A methionine, flanked on its helix by an isoleucine, a valine and another methionine, lies at the middle of the site considered here. The target is the bacillithiol system redox-active protein YtxJ from Bacteroidota, and the binder is a 73-residue minibinder that meets it with two helices. Every statement about binding is inferred from predicted structures, and nothing has been measured.

Target sequence: MGLFDKMFSSEKKQEKEEKSVTPWIDLNSMAQLDQLEERSKERTVAILKHSTTCGISRMVLKMFESDYNLDENEPIDLYFLDLRAHRDISNAIAERLRVKHESPQLIVLKNGEVVHHSSHQAISADKLKELI

Starting binder: DEDEEELIKFFAQYYDVFREMEEELERMKKRIEESDEEEGEERKRSYESKKKLAEKMFEKMFRKFLKRKRERQ

This is the structural model for those sequences.
Amino acid sequence: MGLFDKMFSSEKKQEKEEKSVTPWIDLNSMAQLDQLEERSKERTVAILKHSTTCGISRMVLKMFESDYNLDENEPIDLYFLDLRAHRDISNAIAERLRVKHESPQLIVLKNGEVVHHSSHQAISADKLKELI
Amino acid sequence: DEDEEELIKFFAQYYDVFREMEEELERMKKRIEESDEEEGEERKRSYESKKKLAEKMFEKMFRKFLKRKRERQ
Repeated sequence: MGLFDKMFSSEKKQEKEEKSVTPWIDLNSMAQLDQLEERSKERTVAILKHSTTCGISRMVLKMFESDYNLDENEPIDLYFLDLRAHRDISNAIAERLRVKHESPQLIVLKNGEVVHHSSHQAISADKLKELI
Repeated sequence: DEDEEELIKFFAQYYDVFREMEEELERMKKRIEESDEEEGEERKRSYESKKKLAEKMFEKMFRKFLKRKRERQ
């Protein structure tokens, strides 16, 4: 408790200026979802499913963005799915890809197949380097 | 000392999400106290599950700090 109070009083200014360099593509339509399978034949497709009102999801997102270090030229499309806004897309993902829904969840596709999925504290941006 | 300052600086980037998580857990705990027996048991399981996940996230971040410290030496 005292350590967090100290961190709050002394580091607040610096923390708010941290910028994300993560190249998110908003996944906000079923049409985009329909195209991801075909897209995955040319590039690695990663989907991060995130709940904006879930503290675990926010912690995972923050750490993922802090760790993300892939070059913009890497053959990967990185999608962000807001679970509260797009339940239809989330349901379709679970049904079509046969991956049990978790929140937060990272799903990675190559050649129309799920090659990786992880949830909660297991989600890591470092994993993407291994899968490209 | 430098080690303590490095730890504080590393975790400062996550402070806002830690605070939000602690507040969320406290709200869940309060709802357990306000619930009847059946609702309280389900809410208690959800609270314990989320608390465990938060602890795992803290452990992951601490391991990451230690890894960065070793790589700098």

That central residue is target Met59, initially surrounded by binder Val17, Phe18 and Met21 from helix 1 and Met57 and Met61 from helix 2. Each design mutates the parent sequence, meaning the best binder so far.

Q: What does A12N+Q13W+E20W+A54Y do to the starting binder?

A: It is predicted to weaken binding and is dropped. In the parent sequence, Gln13 hydrogen-bonds to target Ser66 and Glu20 forms a salt bridge with target Arg58. The mutant cannot be placed reliably; the added aromatic bulk may crowd the interface, but no single mutation can be blamed.

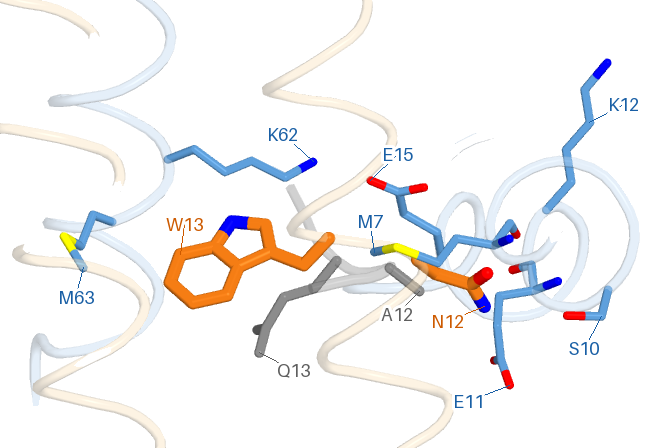
Q13W and A12N laid onto the parent's pose near target Glu11 and Lys62, with old side chains gray, new ones orange and target residues blue. The close-ups each come from a single predicted structure, whose polar contacts are dashed; the description keeps to bonds found in a majority of the models.

Q: How does Y14H+E20L fare?

A: Predicted affinity is about the same, so the parent sequence stays. Binder Tyr14 lies against target Lys62 and Met63, whereas histidine keeps only Lys62, adding a hydrogen bond to it. Binder Leu20 touches target Arg58 without the salt bridge. Contacts with target Phe4 and Phe8 also rearrange, and gains may offset losses.

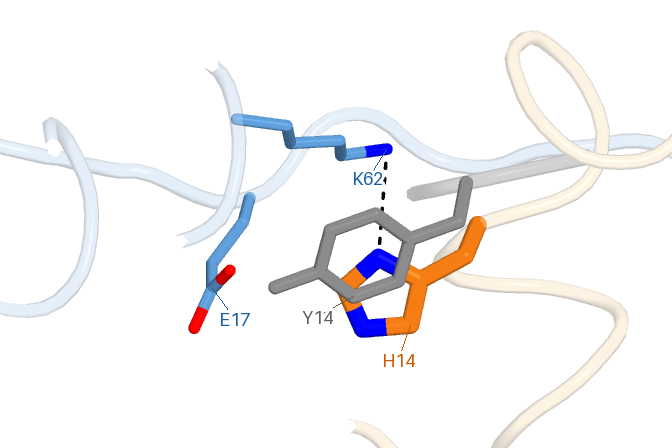
Y14H near target Glu17 and Lys62, with the old binder laid onto the new pose.

Q: What about Y14H+Y15A?

A: This pair is expected to hurt and is not kept. Alanine removes the binder ring that rests on target Phe8. No dependable pose emerges, but shrinking neighbouring aromatics plausibly costs helix 1 too much buried surface.

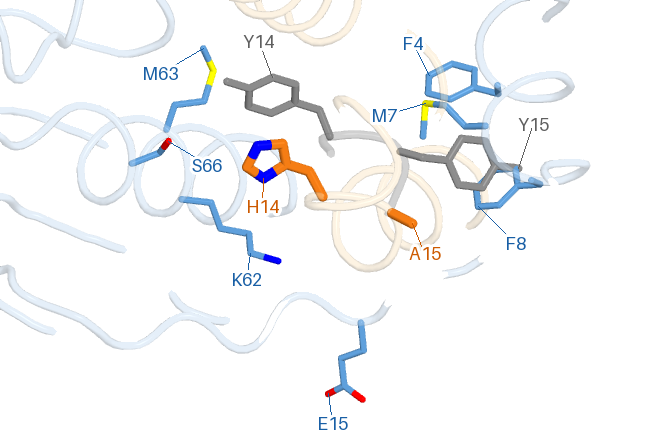
Y15A and Y14H with target Phe8, Lys62 and Met63.

Q: What follows from K60L+K64P in helix 2?

A: Predicted affinity falls sharply, and the parent sequence stands. Binder Lys60 hydrogen-bonds to the backbone of target Gln121 and Ile123, while binder Lys64 pairs with target Asp67. The new pose is uncertain, but neither replacement can make those bonds, and proline tends to break helices.

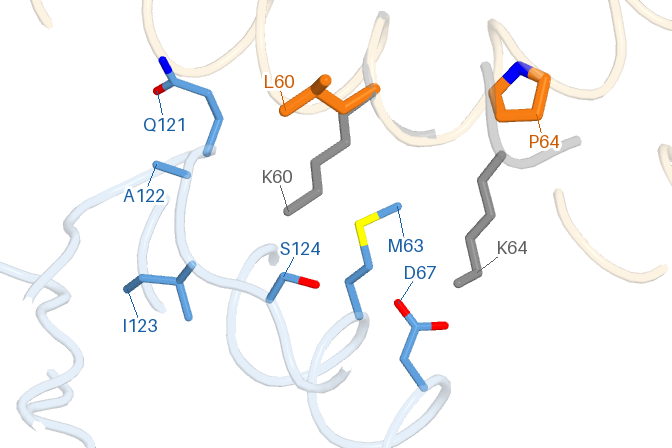
K60L and K64P laid onto the parent's pose beside target Asp67, Gln121 and Ile123.

Q: How does A12V+Y14L+M57F+F58I compare?

A: It is predicted to diminish binding greatly and is discarded. Binder Met57 fits against target Met59, Val60 and Gln121, and binder Phe58 meets target Phe4. A rigid ring at 57 or the loss of rings at 14 and 58 could spoil the fit, though there is no trustworthy pose to check.

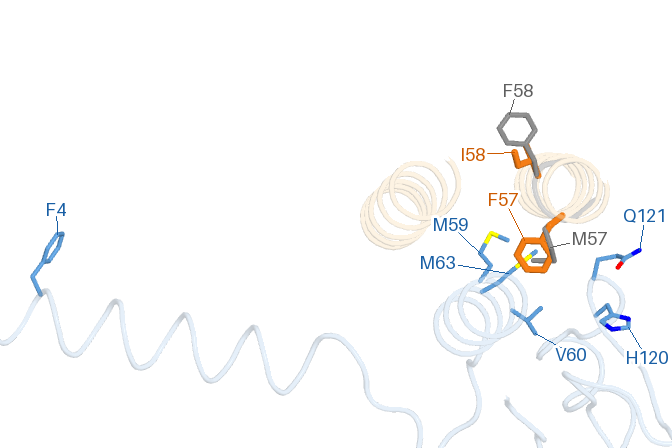
M57F and F58I among target Phe4, Met59, Val60 and Gln121.

Q: What is the effect of V17I+L53I+M61F+K64M?

A: Predicted affinity rises, and this becomes the parent sequence. Binder Ile17, one carbon larger than valine, keeps target Arg58 and Met59 and also reaches Lys62. Binder Ile53 retains target Ile56 and His120. Binder Phe61 and Met64 both touch target Met63, giving up Met59 and Asp67 respectively. Elsewhere, binder Lys67 gains a salt bridge to target Asp126, and binder Arg68 a hydrogen bond to target Ser66. Better nonpolar fit and these new bonds may both contribute.

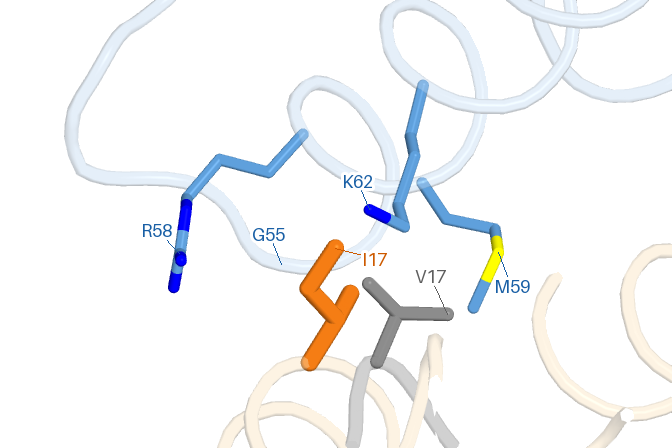
V17I beside target Arg58, Met59 and Lys62.

Q: Where does I53V+M57Q lead?

A: Predicted affinity is lower, so neither mutation is kept. Binder Val53 has the same partners as isoleucine. Binder Gln57 gains a hydrogen bond to the backbone of target Gln121 but loses Val60, suggesting that a polar amide is a poor trade in this greasy spot.

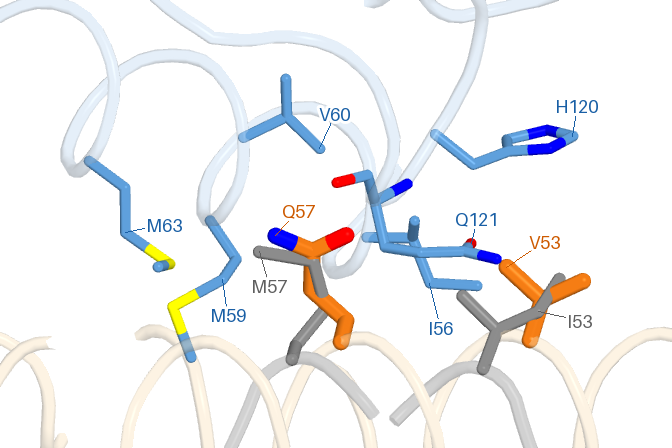
M57Q and I53V with target Ile56, Val60, His120 and Gln121.

Q: What happens with K60V+R68Q?

A: The design is predicted to weaken binding and is set aside. Binder Val60 still touches target Met63 and Gln121 but cannot donate lysine's hydrogen bonds to the target backbone. Binder Gln68 keeps the bond to target Ser66 and loses a salt bridge to Glu18. Either polar loss could matter.

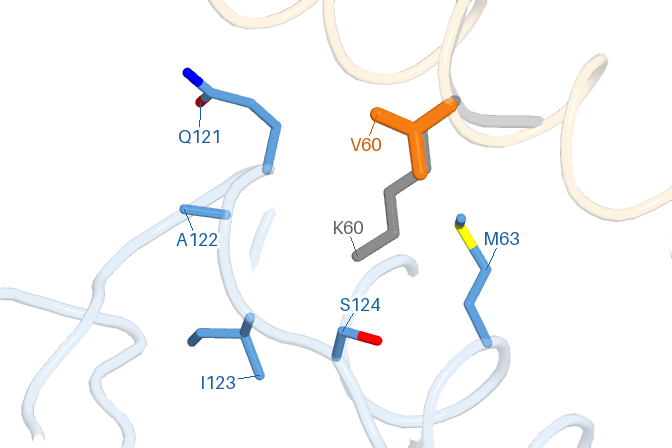
K60V beside target Met63, Gln121 and Ile123.

Q: How does D16N+K56R+K60R+K67R turn out?

A: It is expected to hurt badly, leaving the parent sequence in place. The binder lysines engage target Gln121, Ile123 and Asp126, while binder Asp16 has no steady partner. Arginine preserves charge, but its broad, flat tip may not fit where lysine's does. With the pose unresolved, that remains a guess.

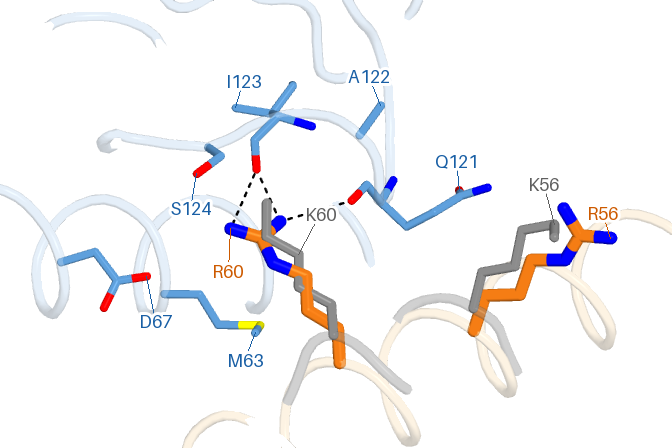
K60R and K56R near target Met63, Gln121 and Ile123.

Q: And K9S+D16N+M21F+F58L?

A: Predicted affinity is far lower, and the design is dropped. Of these binder positions, only Met21 is firmly engaged, against target Gly55, Ile56 and Met59. Phenylalanine may be too rigid so near the target backbone, although no reliable pose confirms this.

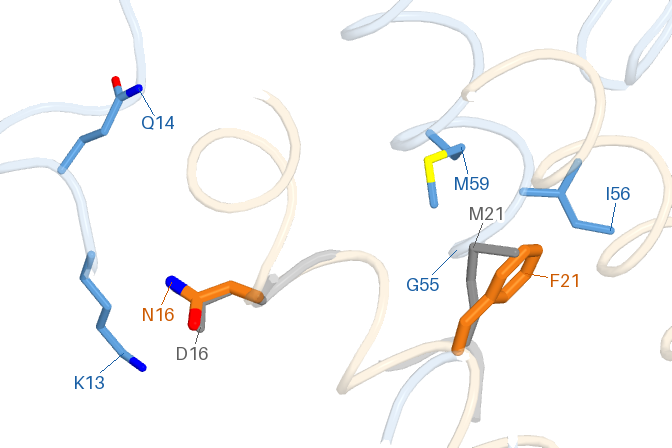
M21F and D16N with target Gln14, Gly55, Ile56 and Met59.

Q: What does K9Y+M57L do?

A: It is predicted to strengthen binding, and both mutations carry forward. Binder Leu57 keeps target Met59, Val60 and Gln121 and adds Ile56, so its branched, nonpolar shape seems to suit the patch. Binder Tyr9 makes no lasting contact, which leaves leucine the likelier, though unproven, cause.

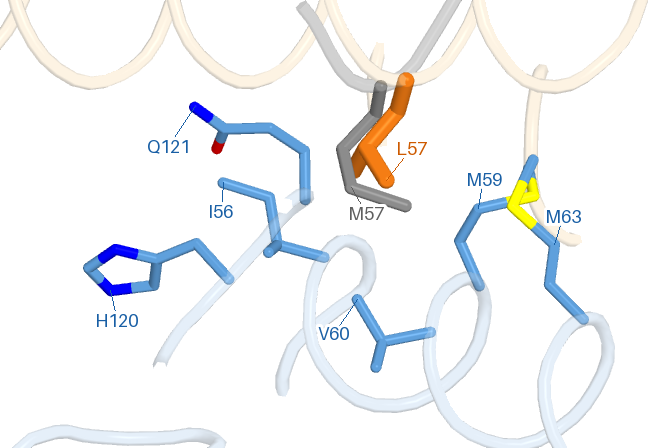
M57L among target Ile56, Met59, Val60 and Gln121.

Q: How does Y14H+E20L fare in this parent sequence?

A: Predicted affinity now falls steeply, and the pair is rejected. Here binder Tyr14 touches target Met59 as well as Lys62 and Met63, and binder Glu20 meets target Gly55 and Arg58. The mutant has no settled pose. Tyrosine may have become more important, since the same mutations were neutral in the starting binder.

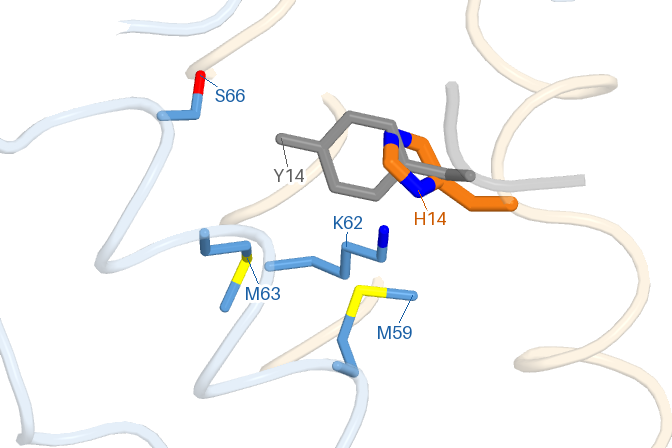
Y14H beside target Met59, Lys62 and Met63.

Q: What comes of Y9F+E22N+L57P+K67E?

A: The set is predicted to weaken binding severely and is not adopted. Its placement is uncertain, but proline at 57 probably distorts helix 2 while removing leucine's contacts around target Met59. Binder Glu67 also puts a negative charge where lysine paired with target Asp126.

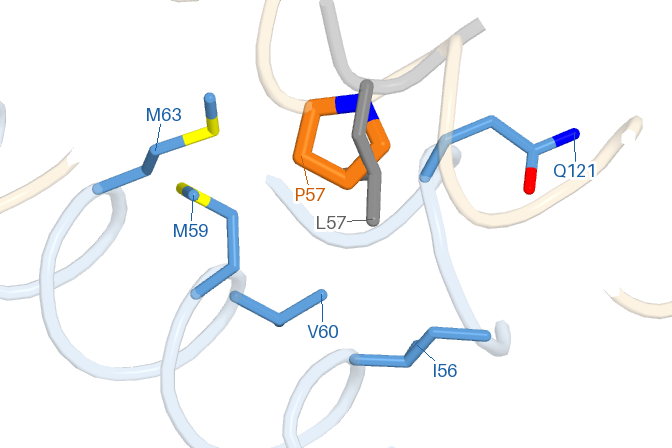
L57P laid onto the parent's pose near target Ile56, Met59 and Val60.

Q: How does R19M+E20Q compare?

A: It is expected to help and becomes the parent sequence. Binder Gln20 exchanges the salt bridge with target Arg58 for a hydrogen bond and adds another to the backbone of Thr53, so a charge seems unnecessary here. Binder position 19 has no steady contact before or after, though an indirect contribution is possible.

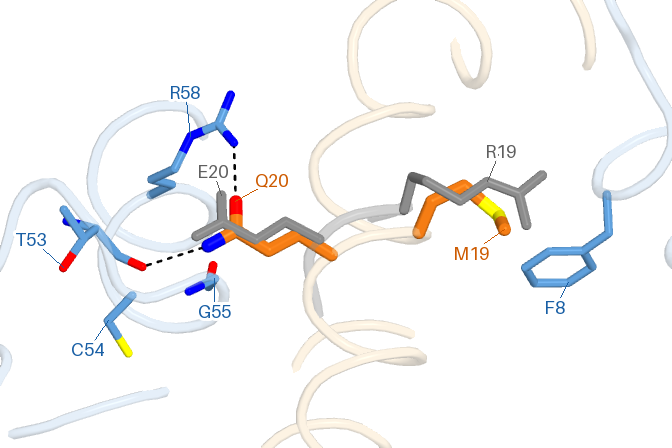
E20Q and R19M with target Phe8, Thr53, Gly55 and Arg58.

Q: What about Y14H+K67R?

A: Predicted affinity is much lower, and the parent sequence stays. Binder His14 holds target Lys62 but loses Met59, and binder Arg67 pairs with target Asp67 instead of Asp126. Both the uncovered methionine and the redirected salt bridge are plausible costs.

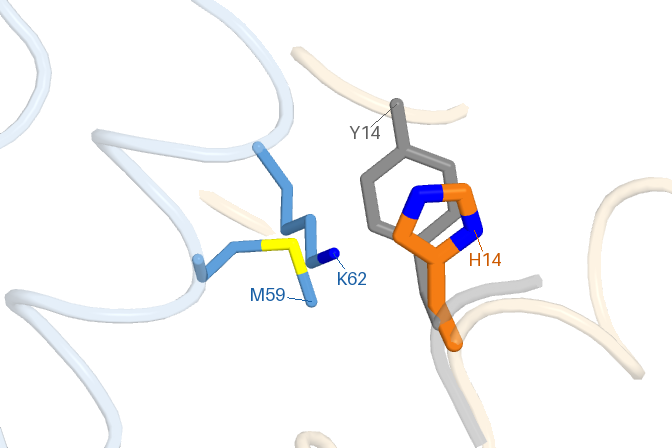
Y14H near target Met59 and Lys62, with the old binder laid onto the new pose.

Q: What is the result of Q13E+Y14H?

A: This design is predicted to diminish binding sharply and is discarded. Binder His14 again loses target Met59, Glu13 finds no steady partner, and the binder shifts. New contacts with target Phe8 and Asp67 apparently do not compensate.

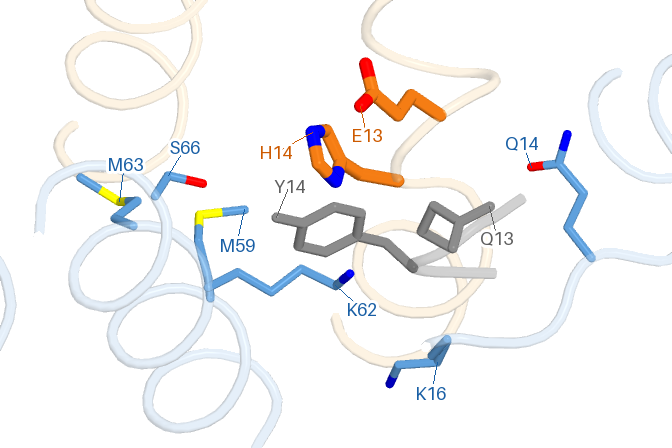
Y14H and Q13E with target Lys16, Met59 and Lys62.

Q: Where does A12S+Q20L+E24Q+K50D lead?

A: It is predicted to boost binding, and all four mutations are kept. Binder Leu20 gives up its hydrogen bonds and lies against target Gly55 and Arg58. Binder Gln24 bonds to the backbone of target Thr53 as well as Gly55, plausibly because an amide can donate as well as accept. Binder Ser12 only grazes the target, and Asp50 touches target Ile56 as lysine did. The individual contributions are not separated.

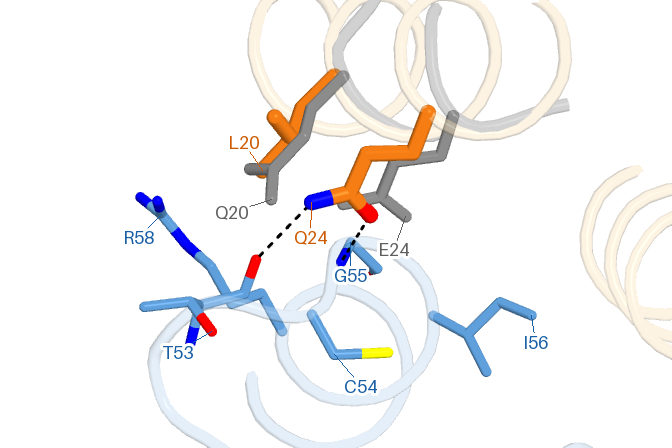
Q20L and E24Q beside target Thr53, Gly55 and Arg58.

Q: What happens with Q13E+F18M+Q24E+E37G?

A: Predicted affinity falls, so the parent sequence is retained. Binder Glu24 loses the bond to target Thr53, although binder Glu13 gains salt bridges to target Lys19 and Lys62. Binder Met18 still touches target Met59, but helix 1 loses contacts with target Leu3, Met7 and Phe8. Those losses may outweigh the gains, and glycine at 37, away from the interface, may loosen helix 2.

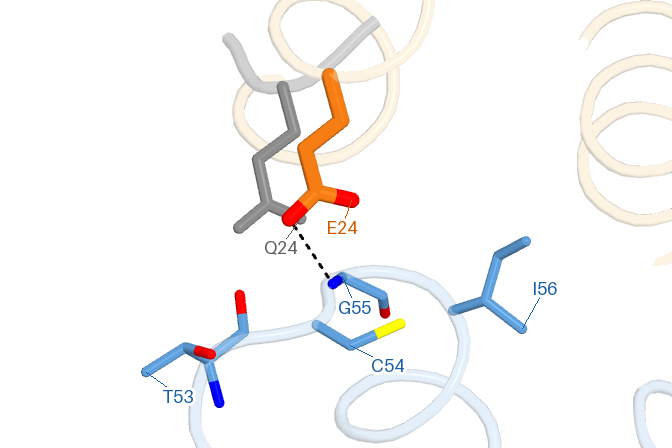
Q24E with target Thr53, Cys54 and Gly55.

The best design is the one produced by A12S+Q20L+E24Q+K50D. Relative to the start it carries K9Y+A12S+V17I+R19M+E20L+E24Q+K50D+L53I+M57L+M61F+K64M, with far higher predicted affinity and a confidently modelled interface.

Final sequence: DEDEEELIYFFSQYYDIFMLMEEQLERMKKRIEESDEEEGEERKRSYESDKKIAEKLFEKFFRMFLKRKRERQ

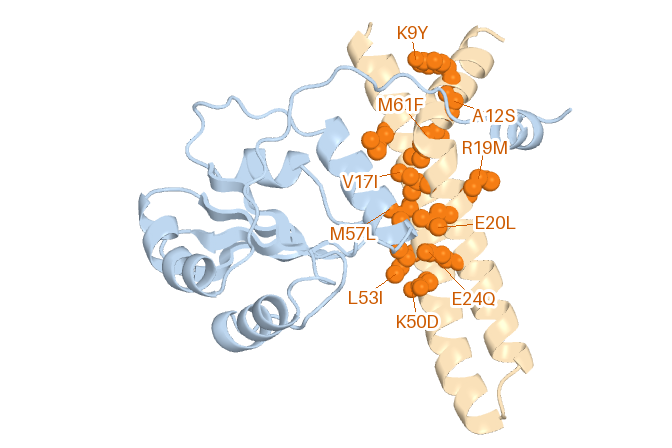
The whole final complex, with the target pale blue, the binder pale orange and side chains that differ from the start as orange spheres.

The predictions favor a nonpolar core over target Ile56, Met59 and Val60, supplied by binder Tyr14, Ile17, Phe18, Met21, Ile53 and Leu57. Position 57 fares best with leucine, and position 14 with a tyrosine that reaches target Met59. Binder Met64 covers target Met63, while binder Leu7, Phe11, Phe58 and Phe62 meet the hydrophobic face of the target's N-terminal helix.

Around that core, they favor hydrogen bonds to exposed target backbone: binder Gln24 to Thr53 and Gly55, and binder Lys60 to Gln121 and Ile123. Binder Lys67 and Arg68 offer positive charge to target Asp126 and Asp67, whereas binder position 20 can be uncharged.

Designs fare worse with proline in helix 2, replacements for Lys60 or Lys67, phenylalanine at 21 or 57, glutamine at 57, or histidine at 14 once tyrosine there reaches target Met59. Each of these comes with other mutations, so the cautions are inferences from combinations.